# Reading an antibody interface on a small helical target

The target was a DUF6471 domain-containing protein from Pseudomonadota, and the binder was an antibody Fv, a heavy-chain and a light-chain variable domain. Nothing described here was made or tested in a laboratory: the structures and the binding outcomes alike are computed predictions. Residues are numbered sequentially along each chain as shown, not by an antibody numbering scheme.

Target sequence: MITQPDWTERASRYLKAELKRQGVTYDDLAARLNAIGFQETKASISNKISRGAFTAAFFLAALHVAGAQVVRIDDA

Starting design: VH: QVQLVQSGAEVKKPGASVKVSCKASGYIFINFLHHWVRQAPGQRPEWMGWIYPKYDKAKYSQKFQDRVNLTRDTSASTVFMELINLRFEDTAIYYCIRSGSKLPWGQGTLVTVSS VL: EIVLTQSPLSLPVTLGQPASISCRSSQDLEDAEGDIDLNWFQQRPGQSPRRLIYKASERDSGVPDRFSGSGSGTDFTLRISRVEAEDIGVYYCMQRDNGTMTFGQGTRLEIK

Modelled complex:
Amino acid sequence: MITQPDWTERASRYLKAELKRQGVTYDDLAARLNAIGFQETKASISNKISRGAFTAAFFLAALHVAGAQVVRIDDA
Amino acid sequence: QVQLVQSGAEVKKPGASVKVSCKASGYIFINFLHHWVRQAPGQRPEWMGWIYPKYDKAKYSQKFQDRVNLTRDTSASTVFMELINLRFEDTAIYYCIRSGSKLPWGQGTLVTVSS
Amino acid sequence: EIVLTQSPLSLPVTLGQPASISCRSSQDLEDAEGDIDLNWFQQRPGQSPRRLIYKASERDSGVPDRFSGSGSGTDFTLRISRVEAEDIGVYYCMQRDNGTMTFGQGTRLEIK
């Protein structure tokens, strides 16, 4: 049985893997997100990703500015 | 293969302006920030700003914000750095750098300001 | 703002001997995951800077294994186990924060 804590870890792992695949560092991600109206720092992003408790809006925006076009639920 | 190819050396007089180009290849141009850094003789490199071509947004260092303008031409995969009201101390090599984990640098563009 | 302070600023060495360069940050560079965005660059005379080390200790592609990086928190070291003639140049530490880049003053490596 997959519980809510397991899904937060999956979300964290998915986002980290995609950022690595796209060659995006946390400082770079912060700058990209802030260019479209977010208020992030390298530290705030690291905390969010480490805990996996970020919003769906953050998740989608981060993937978008990182260059991801598709989210595959089975890979999460 | 990722490449950043910059325009050639420039000689300018004080008070003039210069526009340096940086043509990108080997990656999806609009997806990355492009930084500009300069290095005066004997000095450390100094960050000037970045441009995000996807949204045509830029951030400038406080030192340069009144004199630098960063632009891009997405159809040519090229970013530009324009520095106005040139002074003798603006003599430097100007580099473009693509953001991210790899941080590829352009070859540099020497701008010499002399009377 | 983060300030990086290098020492020494000038480092004369004998070929074949080790060299160490220090970089101190005004703020802790370690993130919540224990990752550090501290980079070391080599600039040979007349050339663009070339990255040697990223994440404080990871060797970049094609960098000889005589170069190594270490450190955590605010104190970082670049070490060359045996200096070769091609290592002459200036070495910079660099960090990134919210898209900005900050460089140390540089350490000039010279052969005695």

The chemical problem was a mixed surface. The target's site was mostly helical, with positive charge at K16, R32 and K42, negative charge at D27 and D28, and small or greasy patches at A31, A35 and I36. A binder had to satisfy the charges without burying any of them unpaired, and also cover the patches between them.

In the starting model, the two chains divided this work. Heavy-chain W50, Y52 and Y55 in CDR-H2 covered the alanines, R32 and I36, while S99, G100 and S101 in CDR-H3 hydrogen-bonded to D28 and G23. Light-chain E33 in CDR-L1 formed a salt bridge with target K16, and R96 in CDR-L3 formed one with target D27. Each variant below was compared with the working design, meaning the best one so far.

## Heavy-chain Y52Q

With Y52Q swapped in, the binder was predicted to end up far weaker, so the starting design remained the working design. Y52, in CDR-H2, had lain against target R32 and A35. Q52 kept the contact with R32 but lost the one with A35, and heavy-chain S101 lost its side-chain hydrogen bond to the backbone of G23. A likely reason is that glutamine, polar and without a ring, was a poor replacement for a broad aromatic face beside an alanine.

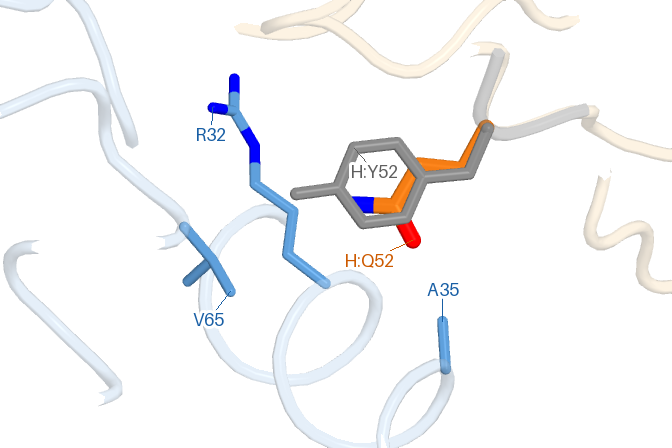
Heavy-chain Y52Q, with the old side chain in gray, the new one in orange and target residues R32, A35 and V65 in blue. Throughout, dashed lines are the polar contacts of just the one model drawn; the discussion ignores those that don't recur across predictions.

## Heavy-chain W50E

Adding W50E to the binder was expected to make binding much weaker, and the variant was set aside. W50, also in CDR-H2, had covered target A31 with its large indole ring; E50 made only slight contact there. Heavy-chain K54 gained a hydrogen bond to target H64, but S101 again lost its side-chain bond to G23, and light-chain D97 came near D27, which carries the same charge. The substitution probably cost so much because it put a charged group where a nonpolar surface had met an alanine.

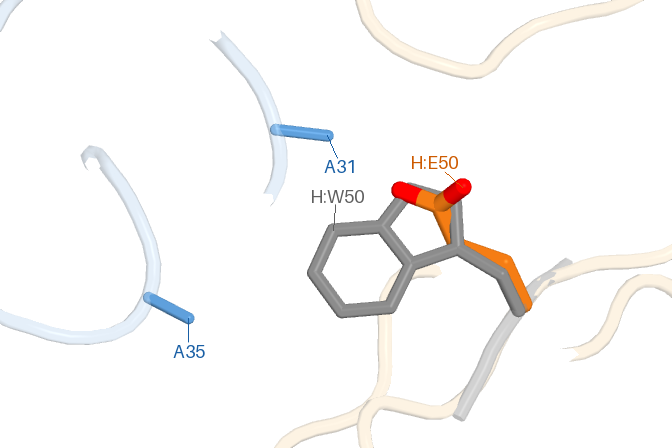
Heavy-chain W50E beside target residues A31 and A35.

## Heavy-chain F32V and G100T

As a result of F32V and G100T together, affinity was predicted to fall sharply, and neither substitution was kept. F32, in CDR-H1, had made light contact with target Q22 and R32; V32 grazed only R32. G100, in CDR-H3, had formed a backbone hydrogen bond to D28, which T100 lost. Contacts further away went too, including those of light-chain D31 and A32 with S46. Threonine's added bulk may have disturbed a tight loop, but the pair was tested together, so the damage cannot be assigned to either residue.

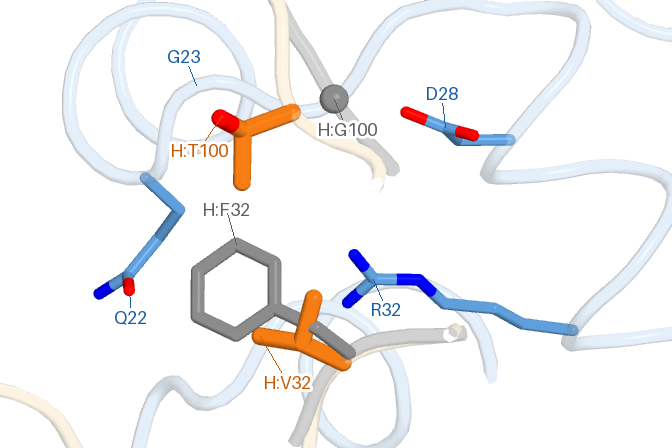
Heavy-chain G100T and F32V, with target residues Q22, G23, D28 and R32.

## Heavy-chain Y55F

With Y55F swapped in, the binder was predicted to bind about as well as the working design, which stayed as it was. Y55, in CDR-H2, had rested on target I36 and hydrogen-bonded to H64. F55 kept the first contact and, lacking a hydroxyl, lost the second, while heavy-chain K54 moved against H64. This substitution removes one hydroxyl and leaves the ring, so it suggests that the aromatic surface over I36 mattered more than the hydrogen bond.

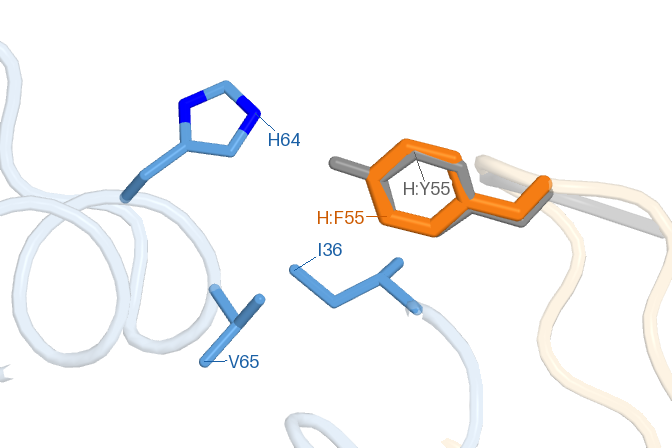
Heavy-chain Y55F near target residues I36, H64 and V65.

## Heavy-chain Y55L and light-chain E33W

Adding Y55L and E33W to the binder was expected to make binding far weaker, so both were dropped. Y55 had covered I36 and bonded to H64. Light-chain E33, in CDR-L1, had paired its negative charge with target K16, hydrogen-bonded to Y26 and touched S50. The model did not place the variant reliably, so its new contacts cannot be read. Tryptophan could not have replaced the charge facing K16, which is one plausible contributor, but the two substitutions were not separated.

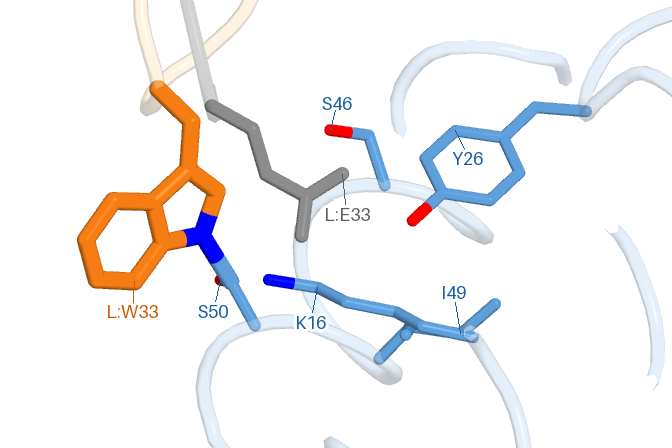
Light-chain E33W, with target residues K16, Y26, S46, I49 and S50.

## Light-chain A32P and D97N

As a result of A32P and D97N, affinity was predicted to decrease, and the starting design was still the one to beat. A32, in CDR-L1, had made a backbone hydrogen bond to target S46 and touched S46 and N47. P32 lost that bond, although it still lay against both residues and added A43. In CDR-L3, N97 gained a backbone hydrogen bond to D27, where D97 had made only marginal contact. Proline's rigid ring may have cost the loop a useful backbone shape, though the pairing leaves this uncertain.

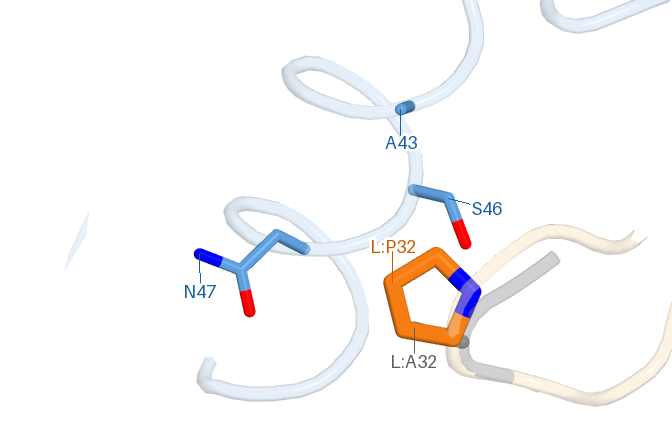
Light-chain A32P beside target residues A43, S46 and N47.

## Light-chain R96F

With R96F swapped in, the binder was predicted to end up stronger, and this variant became the working design. R96, in CDR-L3, had formed a salt bridge with target D27 and a backbone hydrogen bond to K42. F96 gave up both and kept only its contact with D27. Light-chain D31 moved against K42, and heavy-chain K57 left A35. On paper this was a loss of polar contacts, so the contact list does not explain the gain. One possibility is that an uncharged ring paid a smaller price for being buried than arginine did.

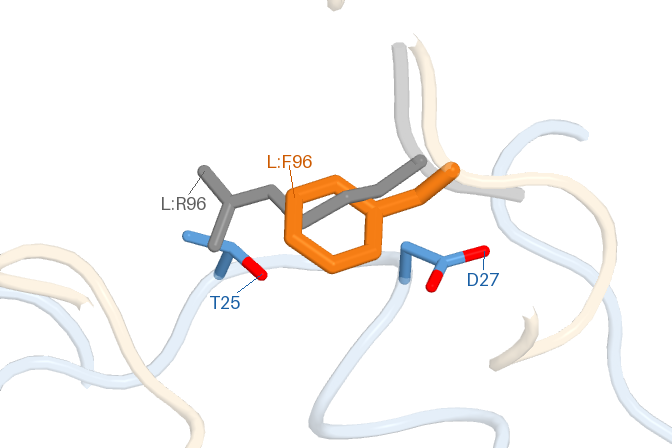
Light-chain R96F near target residues T25 and D27.

## Heavy-chain S101Y and light-chain D37L

Adding S101Y and D37L to the binder was expected to make binding much weaker, so the F96 design was retained. S101, in CDR-H3, had bonded to G23 through both its backbone and its side chain. Y101 kept the backbone pairing and the contact with G23 but not the side-chain bond. In CDR-L1, D37 had sat at the edge of D27 and K42, and L37 had no steady contact with the target. Light-chain D31 also lost its hold on S46. Tyrosine's bulk beside G23 and the lost negative charge near K42 are both candidate causes, and this variant cannot choose between them.

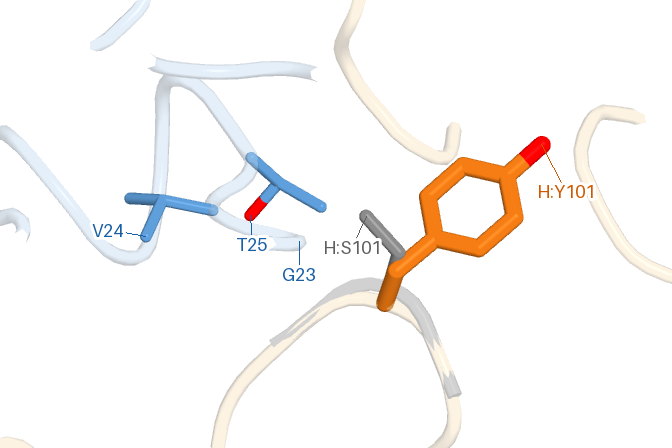
Heavy-chain S101Y, with target residues G23, V24 and T25.

## Heavy-chain S101M

As a result of S101M, affinity was predicted to hold about level, and the working design did not change. M101 kept the backbone pairing with target G23, lost the side-chain hydrogen bond there, and reached over to T25. The extra contact from a long, flexible side chain may have offset the lost bond. The result also implies that the serine's side-chain bond was not essential, so its loss alone is a weak explanation for the failure of S101Y with D37L.

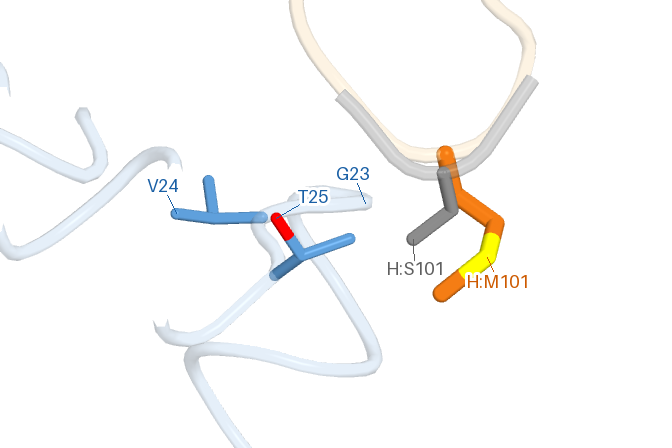
Heavy-chain S101M beside target residues G23, V24 and T25.

## Heavy-chain S101T and light-chain E33I

With S101T and E33I swapped in, the binder was predicted to end up weaker, and neither went forward. T101 preserved the backbone pairing with G23 but lost the side-chain bond. The change at light-chain position 33 was more drastic: I33 gave up the salt bridge with target K16 and the hydrogen bond to Y26, and touched S50 instead. Light-chain A32 lost its backbone bond to S46 as well. An uncharged side chain leaves the lysine without its partner, which probably contributed, although T101 was changed at the same time.

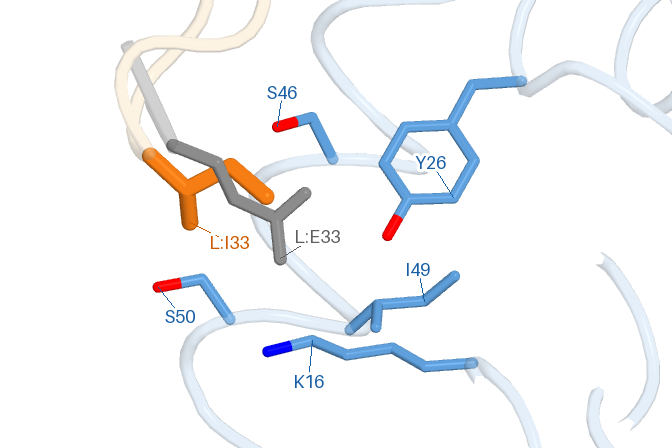
Light-chain E33I, with target residues K16, Y26, S46, I49 and S50.

## Light-chain F96M

Adding F96M to the binder was expected to make no real difference to binding, so F96 stayed. M96 lost the ring's contact with target D27 and made a backbone hydrogen bond to K42. Around it, light-chain D37 formed a salt bridge with K42, while D97 came close to the like-charged D27 and D31 lost contacts with K42 and S46. Methionine is also long and uncharged, which may be why it was tolerated.

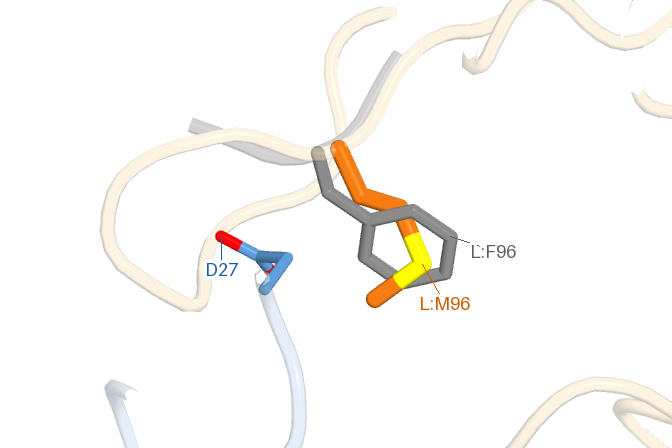
Light-chain F96M near target residue D27.

## Heavy-chain Y55R and light-chain A32L

As a result of Y55R and A32L, affinity was predicted to drop steeply, and the working design was left alone. R55 still lay over target I36 but no longer bonded to H64; heavy-chain K54 bonded to the backbone of H64 instead. L32 lost the backbone bond to S46 and touched N47, and light-chain D31 let go of S46. Arginine puts a positive charge on a greasy isoleucine, an unfavorable match, but here the leucine could share the blame.

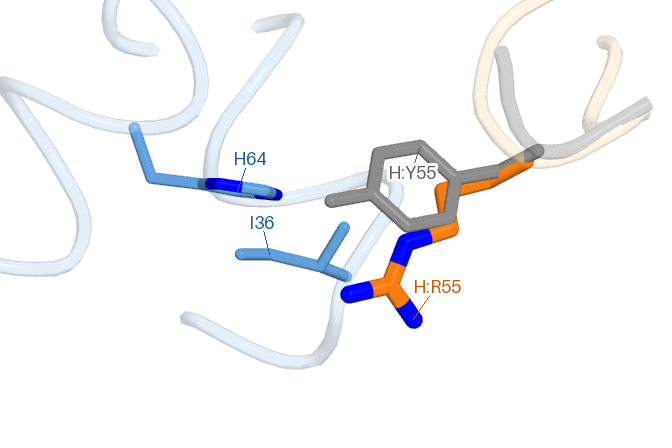
Heavy-chain Y55R beside target residues I36 and H64.

## Light-chain L29D and E33D

With L29D and E33D swapped in, the binder was predicted to end up stronger, and both substitutions entered the working design. Both lie in CDR-L1. L29 had only brushed target K42, whereas D29 formed a salt bridge and a backbone hydrogen bond with it. D33, one carbon shorter than glutamate, kept the salt bridge with K16 and the hydrogen bond to Y26 but lost the backbone bond to S46. The new charge pairing at K42 is the likeliest source of the gain, though the two substitutions were never tested apart.

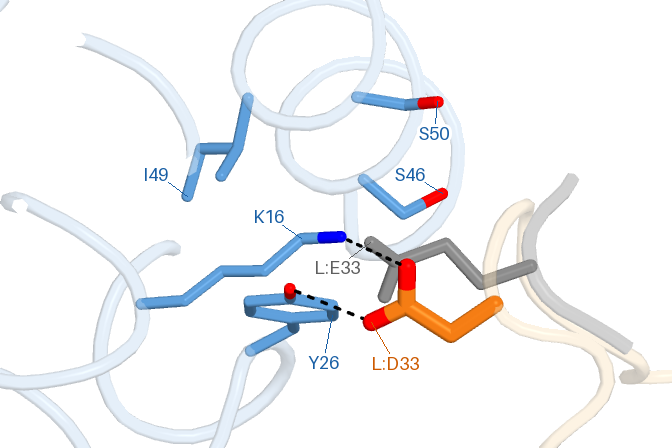
Light-chain E33D, with target residues K16, Y26, S46, I49 and S50.

## Heavy-chain Y55R

Adding Y55R alone to the binder was expected to make binding far weaker, and it was rejected. R55 again kept its contact with target I36 and lost the bond to H64, and this time heavy-chain Y52 also came away from R32. Here the arginine had no partner substitution, so it was enough by itself to cause a large loss. Since Y55F had been harmless, the missing hydrogen bond is a poor explanation; replacing a ring with a charge is a better one.

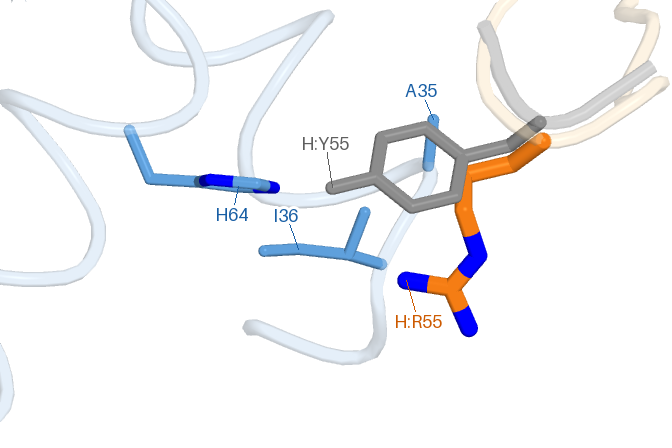
Heavy-chain Y55R near target residues A35, I36 and H64.

## Light-chain F96I

As a result of F96I, affinity was predicted to decrease, so the phenylalanine was kept. I96 still touched target D27, and heavy-chain K57 regained its contact with A35, so the listed contacts do not account for the loss. Isoleucine is shorter than phenylalanine or methionine and branches close to the backbone, so it may have filled the space less well.

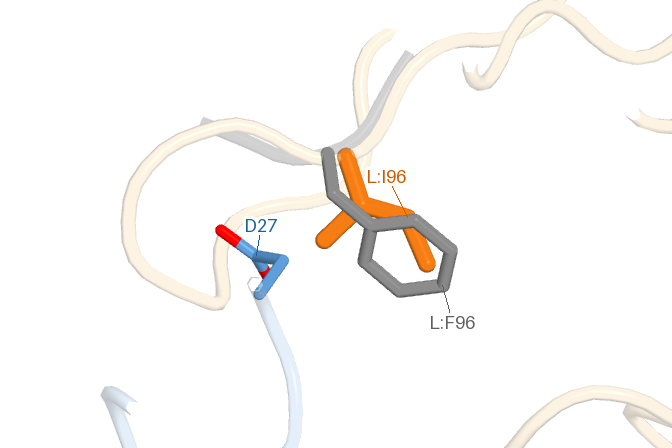
Light-chain F96I beside target residue D27.

## Heavy-chain L33W and G100D

With L33W and G100D swapped in, the binder was predicted to end up far weaker, and the working design stood. L33, in CDR-H1, had rested on target R32, and G100 had made its backbone hydrogen bond to D28. No trustworthy placement emerged for the variant, so its contacts are unknown. An aspartate facing D28 would bring like charges together, a reasonable suspicion, but the larger tryptophan might equally have been at fault.

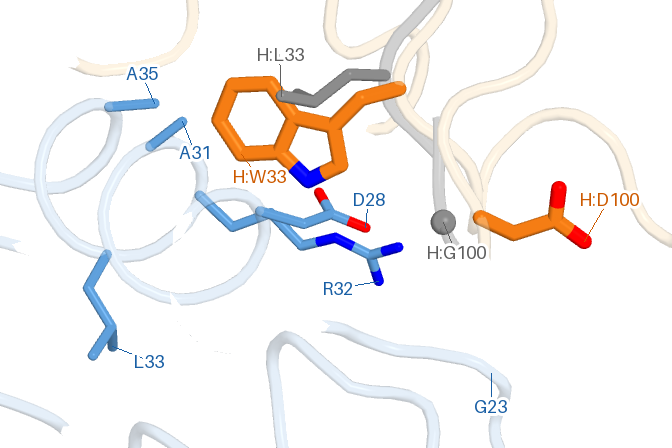
Heavy-chain L33W and G100D laid onto the earlier design's pose, with target residues G23, D28, A31, R32, L33 and A35.

## Heavy-chain F32L and light-chain D37I

Adding F32L and D37I to the binder was expected to make binding much weaker, so neither was adopted. L32 kept a slight contact with target R32 and lost the one with Q22, while I37 still only skimmed K42. The larger changes were elsewhere: heavy-chain G100 lost its backbone bond to D28, and light-chain D29 and A32 lost theirs to K42 and S46. Losing an aromatic ring in one loop and a negative charge in the other may both have mattered, and the test does not separate them.

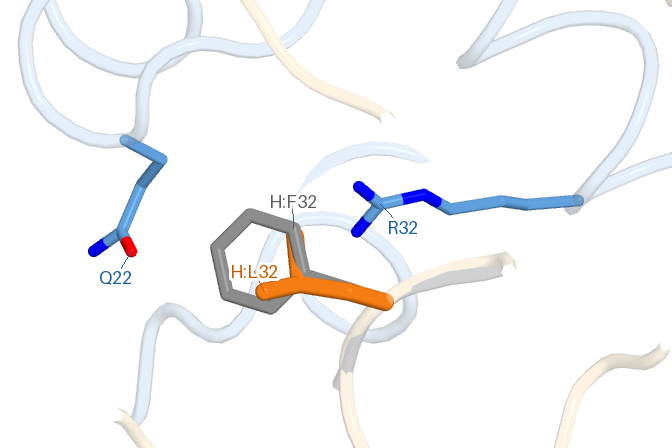
Heavy-chain F32L near target residues Q22 and R32.

## Light-chain F96R

As a result of F96R, affinity was predicted to decrease, and F96 was kept. This restored the starting residue in the improved background. R96 now made only glancing contact with target T25 and D27, without the salt bridge it had formed at the start. An arginine that is buried but unpaired is costly, which may explain the result.

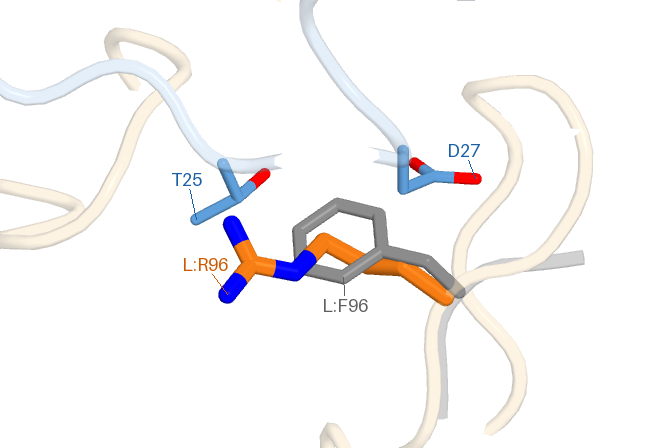
Light-chain F96R beside target residues T25 and D27.

## The final design

The best predicted binder carried three light-chain substitutions, R96F, L29D and E33D, and was predicted to bind better than the starting design. The heavy chain was unchanged.

Final design: VH: QVQLVQSGAEVKKPGASVKVSCKASGYIFINFLHHWVRQAPGQRPEWMGWIYPKYDKAKYSQKFQDRVNLTRDTSASTVFMELINLRFEDTAIYYCIRSGSKLPWGQGTLVTVSS VL: EIVLTQSPLSLPVTLGQPASISCRSSQDDEDADGDIDLNWFQQRPGQSPRRLIYKASERDSGVPDRFSGSGSGTDFTLRISRVEAEDIGVYYCMQFDNGTMTFGQGTRLEIK

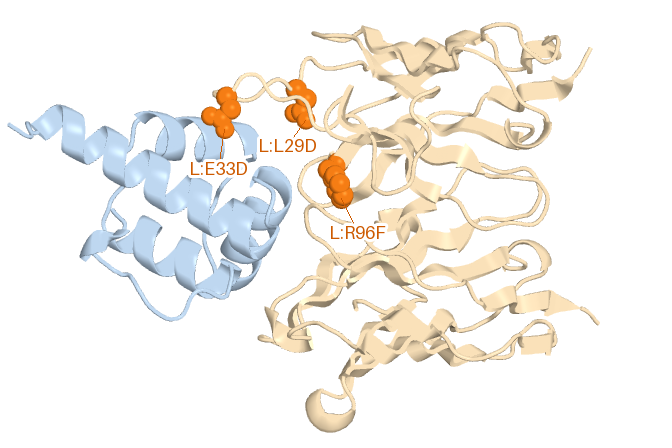
The whole final complex, with the target in pale blue, the binder in pale orange and the side chains that differ from the start shown as orange spheres.

## What this target wants from a binder

The predictions favor a heavy chain that covers the helical patch with aromatic rings. W50 over A31 and Y52 over R32 and A35 should stay large and aromatic, since glutamate and glutamine there were each predicted to be very costly. Position 55 needs a ring over I36: tyrosine and phenylalanine were about equal, and arginine should be avoided. Leucine there failed only alongside another change.

The light chain does best by answering the target's lysines with acids. Aspartate at 29 facing K42, and aspartate or glutamate at 33 facing K16, fit the predictions, although the gain at 29 and 33 came as a pair. Uncharged residues at 33 appeared only in weaker double variants. At 96, near D27, phenylalanine or methionine is favored over isoleucine or arginine, even though arginine looks like the obvious partner for an aspartate.

In CDR-H3, the backbone bonds to G23 and D28 are worth protecting. S101 tolerated methionine, while tyrosine and threonine there were tested only in combinations that lost. Changes at heavy-chain 32, 33 and 100 and at light-chain 32 and 37 also accompanied losses, always with a second substitution, so leaving them alone is cautious advice and not a proven rule.